Design review of a minibinder against a Blepharisma stoltei Alba-like domain

The starting design is a helical, 76-residue minibinder that lays its second and third helices against a helix and neighbouring strands of its target, the DNA/RNA-binding protein Alba-like domain-containing protein from Blepharisma stoltei.

Target sequence, possibly a single domain: MESEDNTIKVSAKSNPGSYIFEGKEKLKSKGSVAFHAIGGSIVNAVRASERLIDLGYATLTKFETSCIDEKDFNGQPRKVYKVVLQLARTPDFDSIYDEFEKKRATKN

Starting design: MKKLRKKILAKLSEEARKKVEKALKFFDDLIKEPGDKNGDEIGAVFKIVARYIKLVIYADTGKSVDTEELLKEDFF

From binder helix 2, F26 nestles among target I42, F63, T65, Y81 and V83. Helix 3 covers target V46 and F63 and forms salt bridges from E41 to target R47 and from R51 to target E50.

All structures and outcomes here are computed, and none is measured. Each step is compared with the parent sequence, the best design up to that point. Substitutions are always in the binder, and target residues are marked as such.

1. D29K/V45Y/I48F/Y52L replaces an aspartate hydrogen-bonded to target Y81, a valine and an isoleucine resting on target V46, and a tyrosine against target F63. The predicted loss is large. The variant cannot be placed reliably, so its contacts are unknown, though the new rings may crowd the target helix.

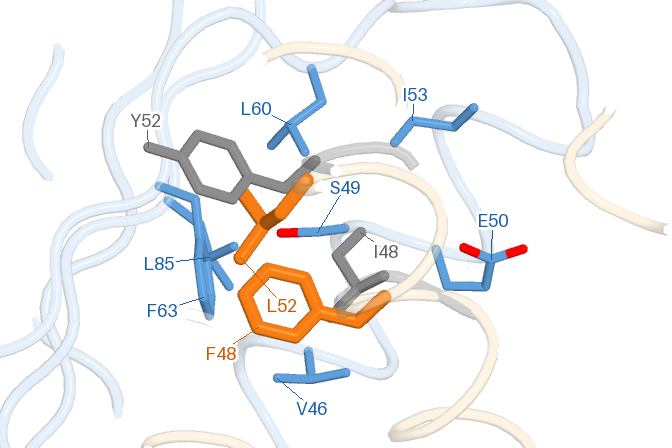
I48F and Y52L overlaid on the parent pose near target V46, E50, L60 and F63, with old side chains gray, new ones orange and target residues blue. Here and below, any dashes link polar atoms that lie close in one sampled model; some don't hold up in repeat predictions, and the text doesn't count them.

2. K22N/K47M/R51K alters K22, which hydrogen-bonds to the backbone of target T65, K47, which touches target E50, and R51, which meets target E50 and I53. This variant is predicted to bind more weakly. M47 and K51 preserve the contacts with target E50, but those with target T65 and I53 disappear, and either absence could matter.

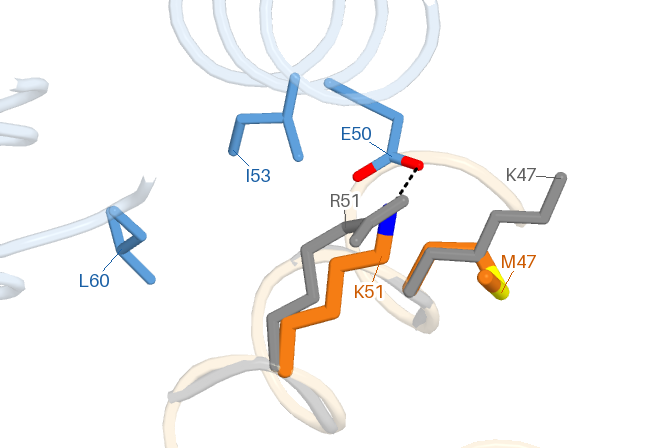
R51K and K47M beside target E50, I53 and L60.

3. F26M/D40T/K47V changes the nestled phenylalanine, an aspartate without steady contact and the lysine on target E50. The predicted effect is strongly negative. V47 still touches target E50, but M26 no longer reaches target I42 or V83. A flexible methionine probably fills this hollow less well than a ring.

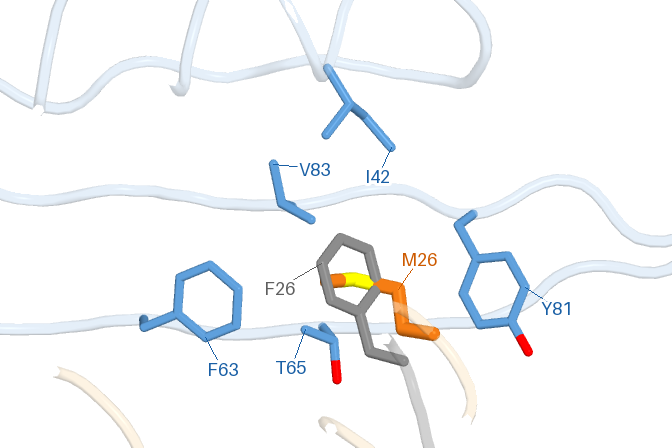
F26M among target I42, F63, T65, Y81 and V83.

4. G39P/A44L/K47L/I48T acts on helix 3, where G39 has no steady partner and the other three touch target R47, E50 and V46, respectively. The result is a predicted gain, and this becomes the parent sequence. L44 spans target R47 and E50, while T48 hydrogen-bonds to target E50 and touches target F63. Binder R51 and Y52 also reach target L60 and K62, respectively. Fuller packing and new hydrogen bonding may explain the gain, though no substitution is tested alone.

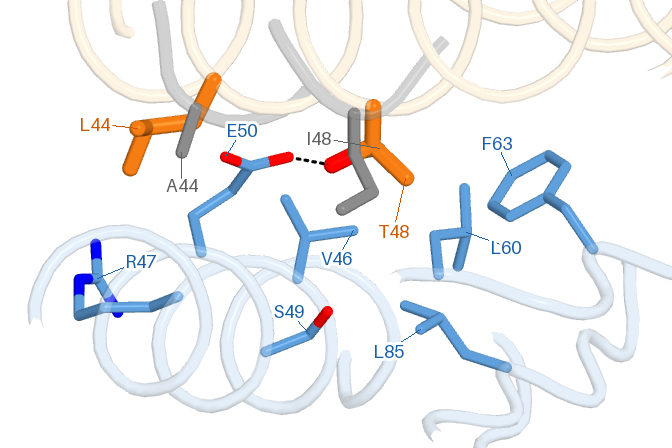
I48T and A44L with target V46, R47, E50 and F63.

5. E41L/L47V/Y52F exchanges the glutamate paired with target R47, the leucine on target E50 and the tyrosine on target K62 and F63. Together they are expected to hurt badly. L41 keeps touching the target but cannot form the salt bridge, V47 only grazes target E50, and F52 loses target K62. The missing charge pair is one plausible cause.

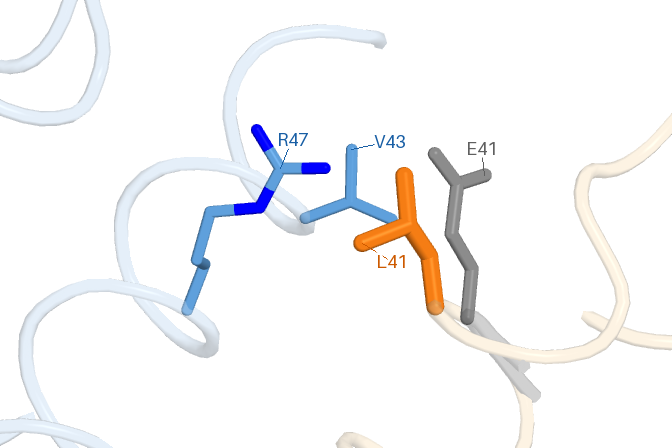
E41L next to target V43 and R47.

6. E33R/V45I/L55K involves a loop glutamate brushing target R78, the valine on target V46 and the leucine on target T61. Predicted binding is essentially unchanged, and the parent sequence stays. I45 holds the same contact and K55 adds target L60, suggesting that both positions have some latitude.

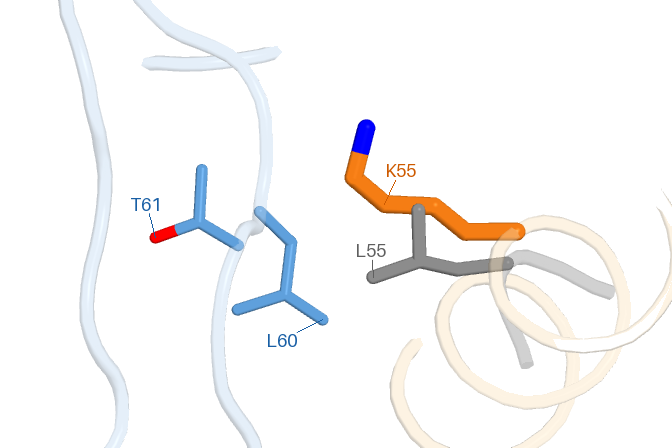
L55K beside target L60 and T61.

7. F46L/L47K/A50V restores lysine where L47 lies against target E50 and changes two residues with no lasting target contact. The design is predicted to bind more tightly and becomes the parent sequence. K47 forms salt bridges with target E50 and D54, and binder A23, K37 and L44 pick up target F63, V43 and V46, respectively. Charge pairing is a likely contributor, although L46 and V50 may also adjust how the helices sit.

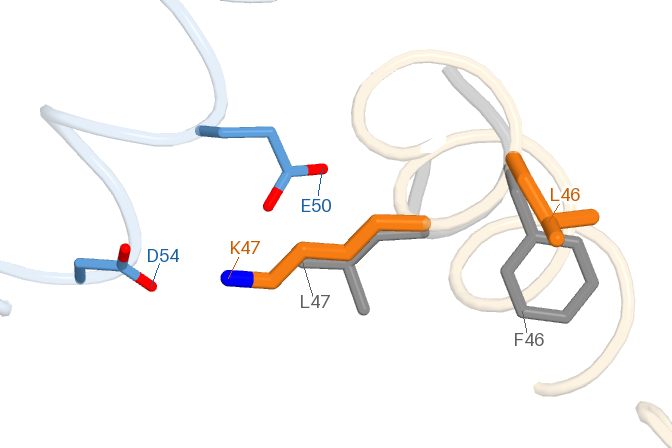
L47K and F46L with target E50 and D54.

8. F26M/K37M/K47R/T48L changes the ring in the hollow, K37 on target V43, K47 paired with target E50 and D54, and T48 hydrogen-bonded to target E50. A large predicted loss follows. L48 packs broadly, reaching target L60 and L85, but gives up the hydrogen bond. The new arginine misses target D54, and M26 retains only target F63 and T65. The extra packing apparently cannot offset these losses.

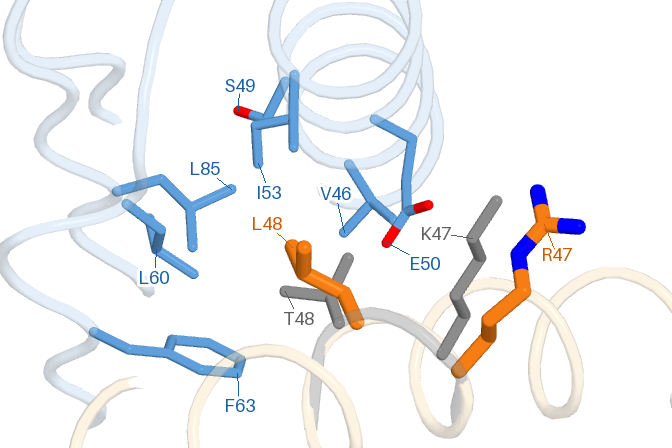
T48L and K47R near target V46, E50, L60, F63 and L85.

9. E33R/L55K/L70A replaces the leucine on target T61 and two residues that do not steadily engage the target. The predicted effect is negative. K55 again adds target L60, so the contacts offer no explanation. Since the first two substitutions are tolerated in step 6, L70A may be unsettling the binder's own fold.

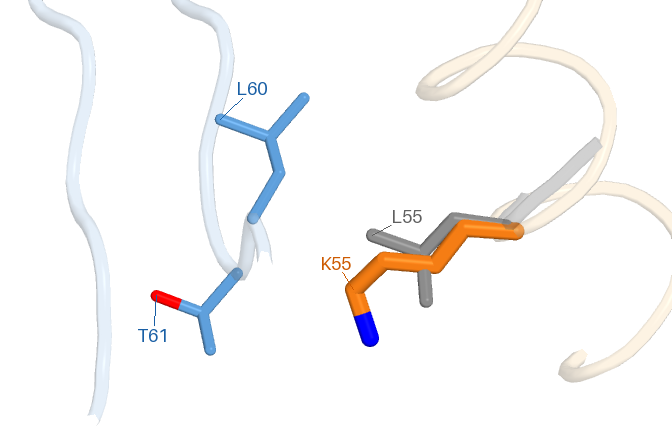
L55K against target L60 and T61.

10. L44R/V45Y/R51Q/L55S rewrites much of the helix 3 face, which covers target V46, R47, E50, I53, L60 and T61. Binding is predicted to be far weaker, and no dependable pose emerges. Possible causes include repulsion between the new arginine and target R47, and removal of the salt bridge made by binder R51.

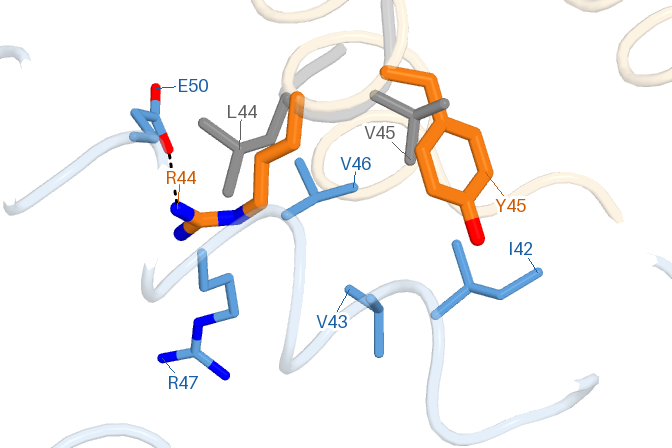
L44R and V45Y near target V43, V46, R47 and E50.

11. K32A/K37Y/L55K changes a lysine with no regular partner, the loop lysine on target V43 and the leucine on target T61. The predicted effect is neutral, and nothing is carried forward. Y37 hydrogen-bonds to the backbone of target G39 and V43, while binder V45 loses target V46, so the changes may cancel.

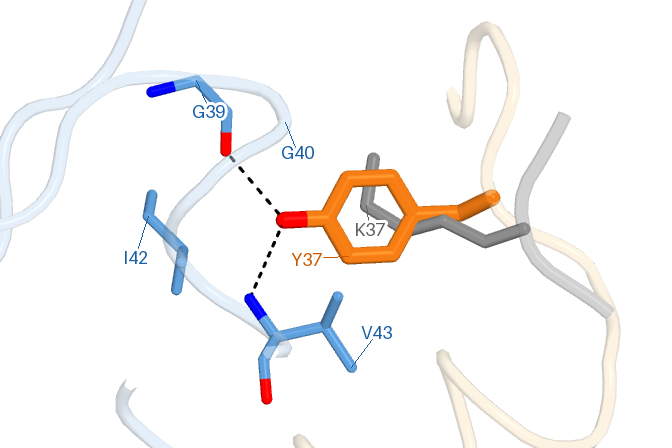
K37Y beside target G39, G40, I42 and V43.

12. K18E/A23S/L55K affects K18, which lacks a steady contact, A23 on target F63 and L55 on target T61. Predicted binding holds about level, leaving the parent sequence in place. S23 still meets target F63, probably because it is also small, and K55 reaches target L60 without evident benefit.

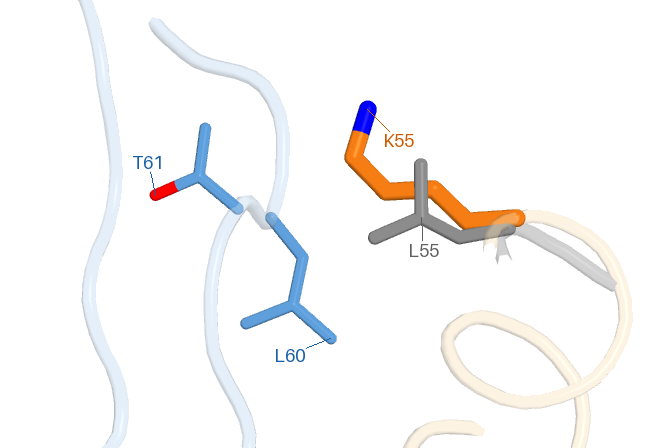
L55K with target L60 and T61.

13. E41M/K47Y/T48H/L55M replaces polar partners of target R47, E50 and D54, along with the leucine on target T61. The predicted loss is severe. The binder's placement is too uncertain to assign contacts, but neither methionine nor tyrosine can keep the former salt bridges, which may contribute.

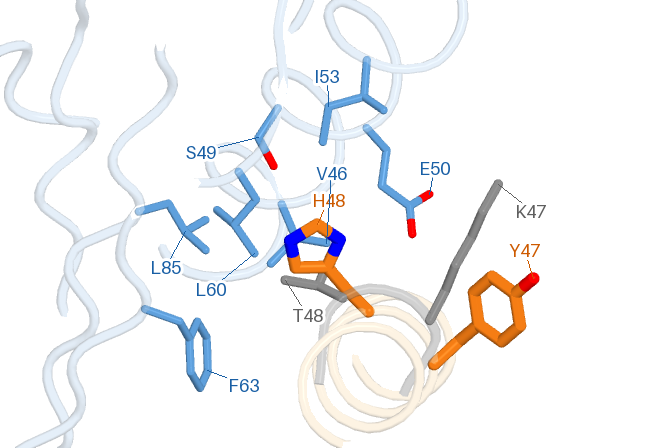
T48H and K47Y near target V46, E50, I53 and F63.

14. F26A/D29W/L44F swaps the ring in the hollow, the aspartate engaging target K79 and Y81, and the leucine across target V46, R47 and E50. This is expected to hurt greatly, and it yields no trustworthy pose. Alanine would probably leave the hollow empty, while tryptophan puts bulk where a charge pair was.

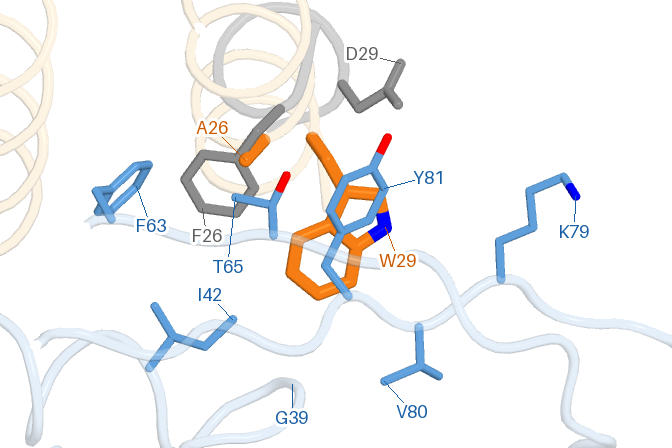
F26A and D29W among target I42, F63, K79 and Y81.

15. I8L/K25V/K37Y/F75Y changes K25, close to the like charge of target K79, K37 on target V43, and two residues without stable contacts. The variant is predicted to bind more weakly. V25 skims target Y81 and Y37 repeats its backbone hydrogen bonds. These contacts do not account for the loss.

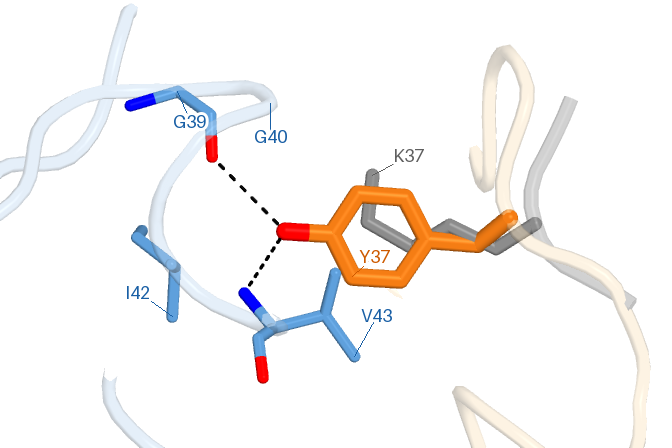
K37Y near target G39, G40, I42 and V43.

16. K25R/F26P/D29N/L44K alters the helix 2 stretch facing the hollow and target K79, plus the leucine across target V46, R47 and E50. The predicted effect is sharply negative, with no reliable placement. Proline probably distorts the helix as well as removing the ring, and K44 may repel target R47.

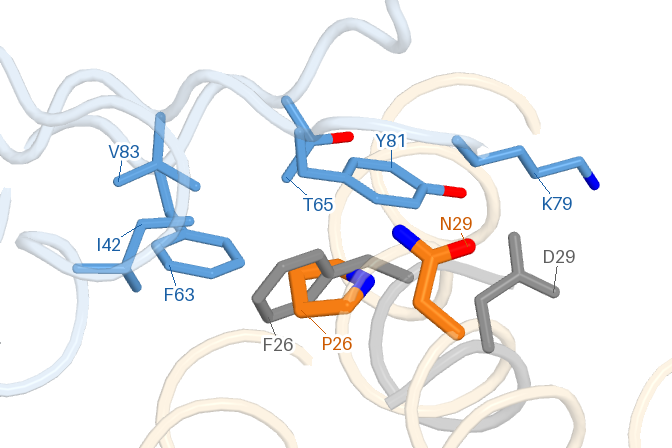
F26P and D29N overlaid on the parent pose near target F63, T65, K79 and Y81.

17. F26V/V45L/R51M replaces the ring in the hollow, the valine on target V46 and the arginine paired with target E50. Predicted binding is much weaker, and the pose is unresolved. Valine is probably too short for the hollow, and methionine cannot pair with an acid.

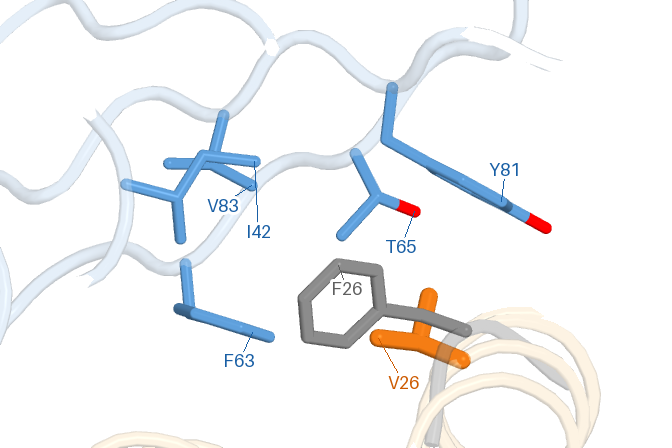
F26V overlaid on the parent pose among target I42, F63, T65, Y81 and V83.

The best design comes from step 7 and is predicted to bind more tightly than the start, with a confidently modelled interface. It carries G39P/A44L/F46L/I48T/A50V, with position 47 back at its original lysine.

Final design: MKKLRKKILAKLSEEARKKVEKALKFFDDLIKEPGDKNPDEIGLVLKTVVRYIKLVIYADTGKSVDTEELLKEDFF

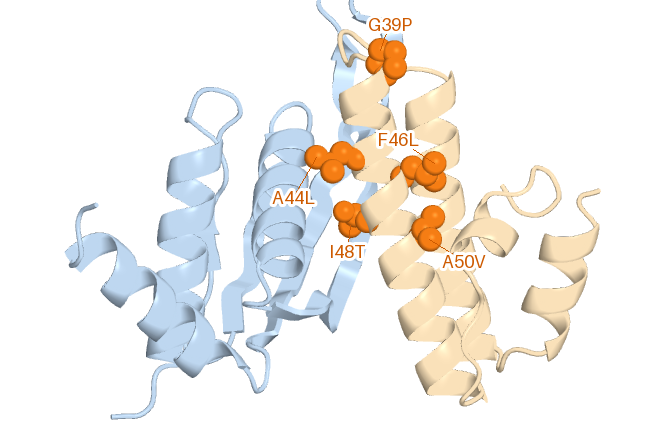
The final complex, with the target pale blue, the binder pale orange and side chains that differ from the start as orange spheres.

On binder helix 2, the predictions favor phenylalanine at 26 for the hollow around target F63 and Y81, and aspartate at 29 for target K79 and Y81. Every variant lacking either shows a large predicted loss, although each carries other substitutions too. On helix 3, they favor an acid at 41 opposite target R47, leucine at 44, a compact aliphatic residue at 45 and a small hydrogen-bonding threonine at 48. Lysine at 47 and arginine at 51 suit the acidic patch at target E50 and D54, while tyrosine at 52 covers the adjacent strand. Position 55 appears to tolerate lysine. The predictions argue against removing these charge pairs or putting rings or positive charge at 44 and rings at 45 or 48, and added contacts alone do not ensure a predicted gain.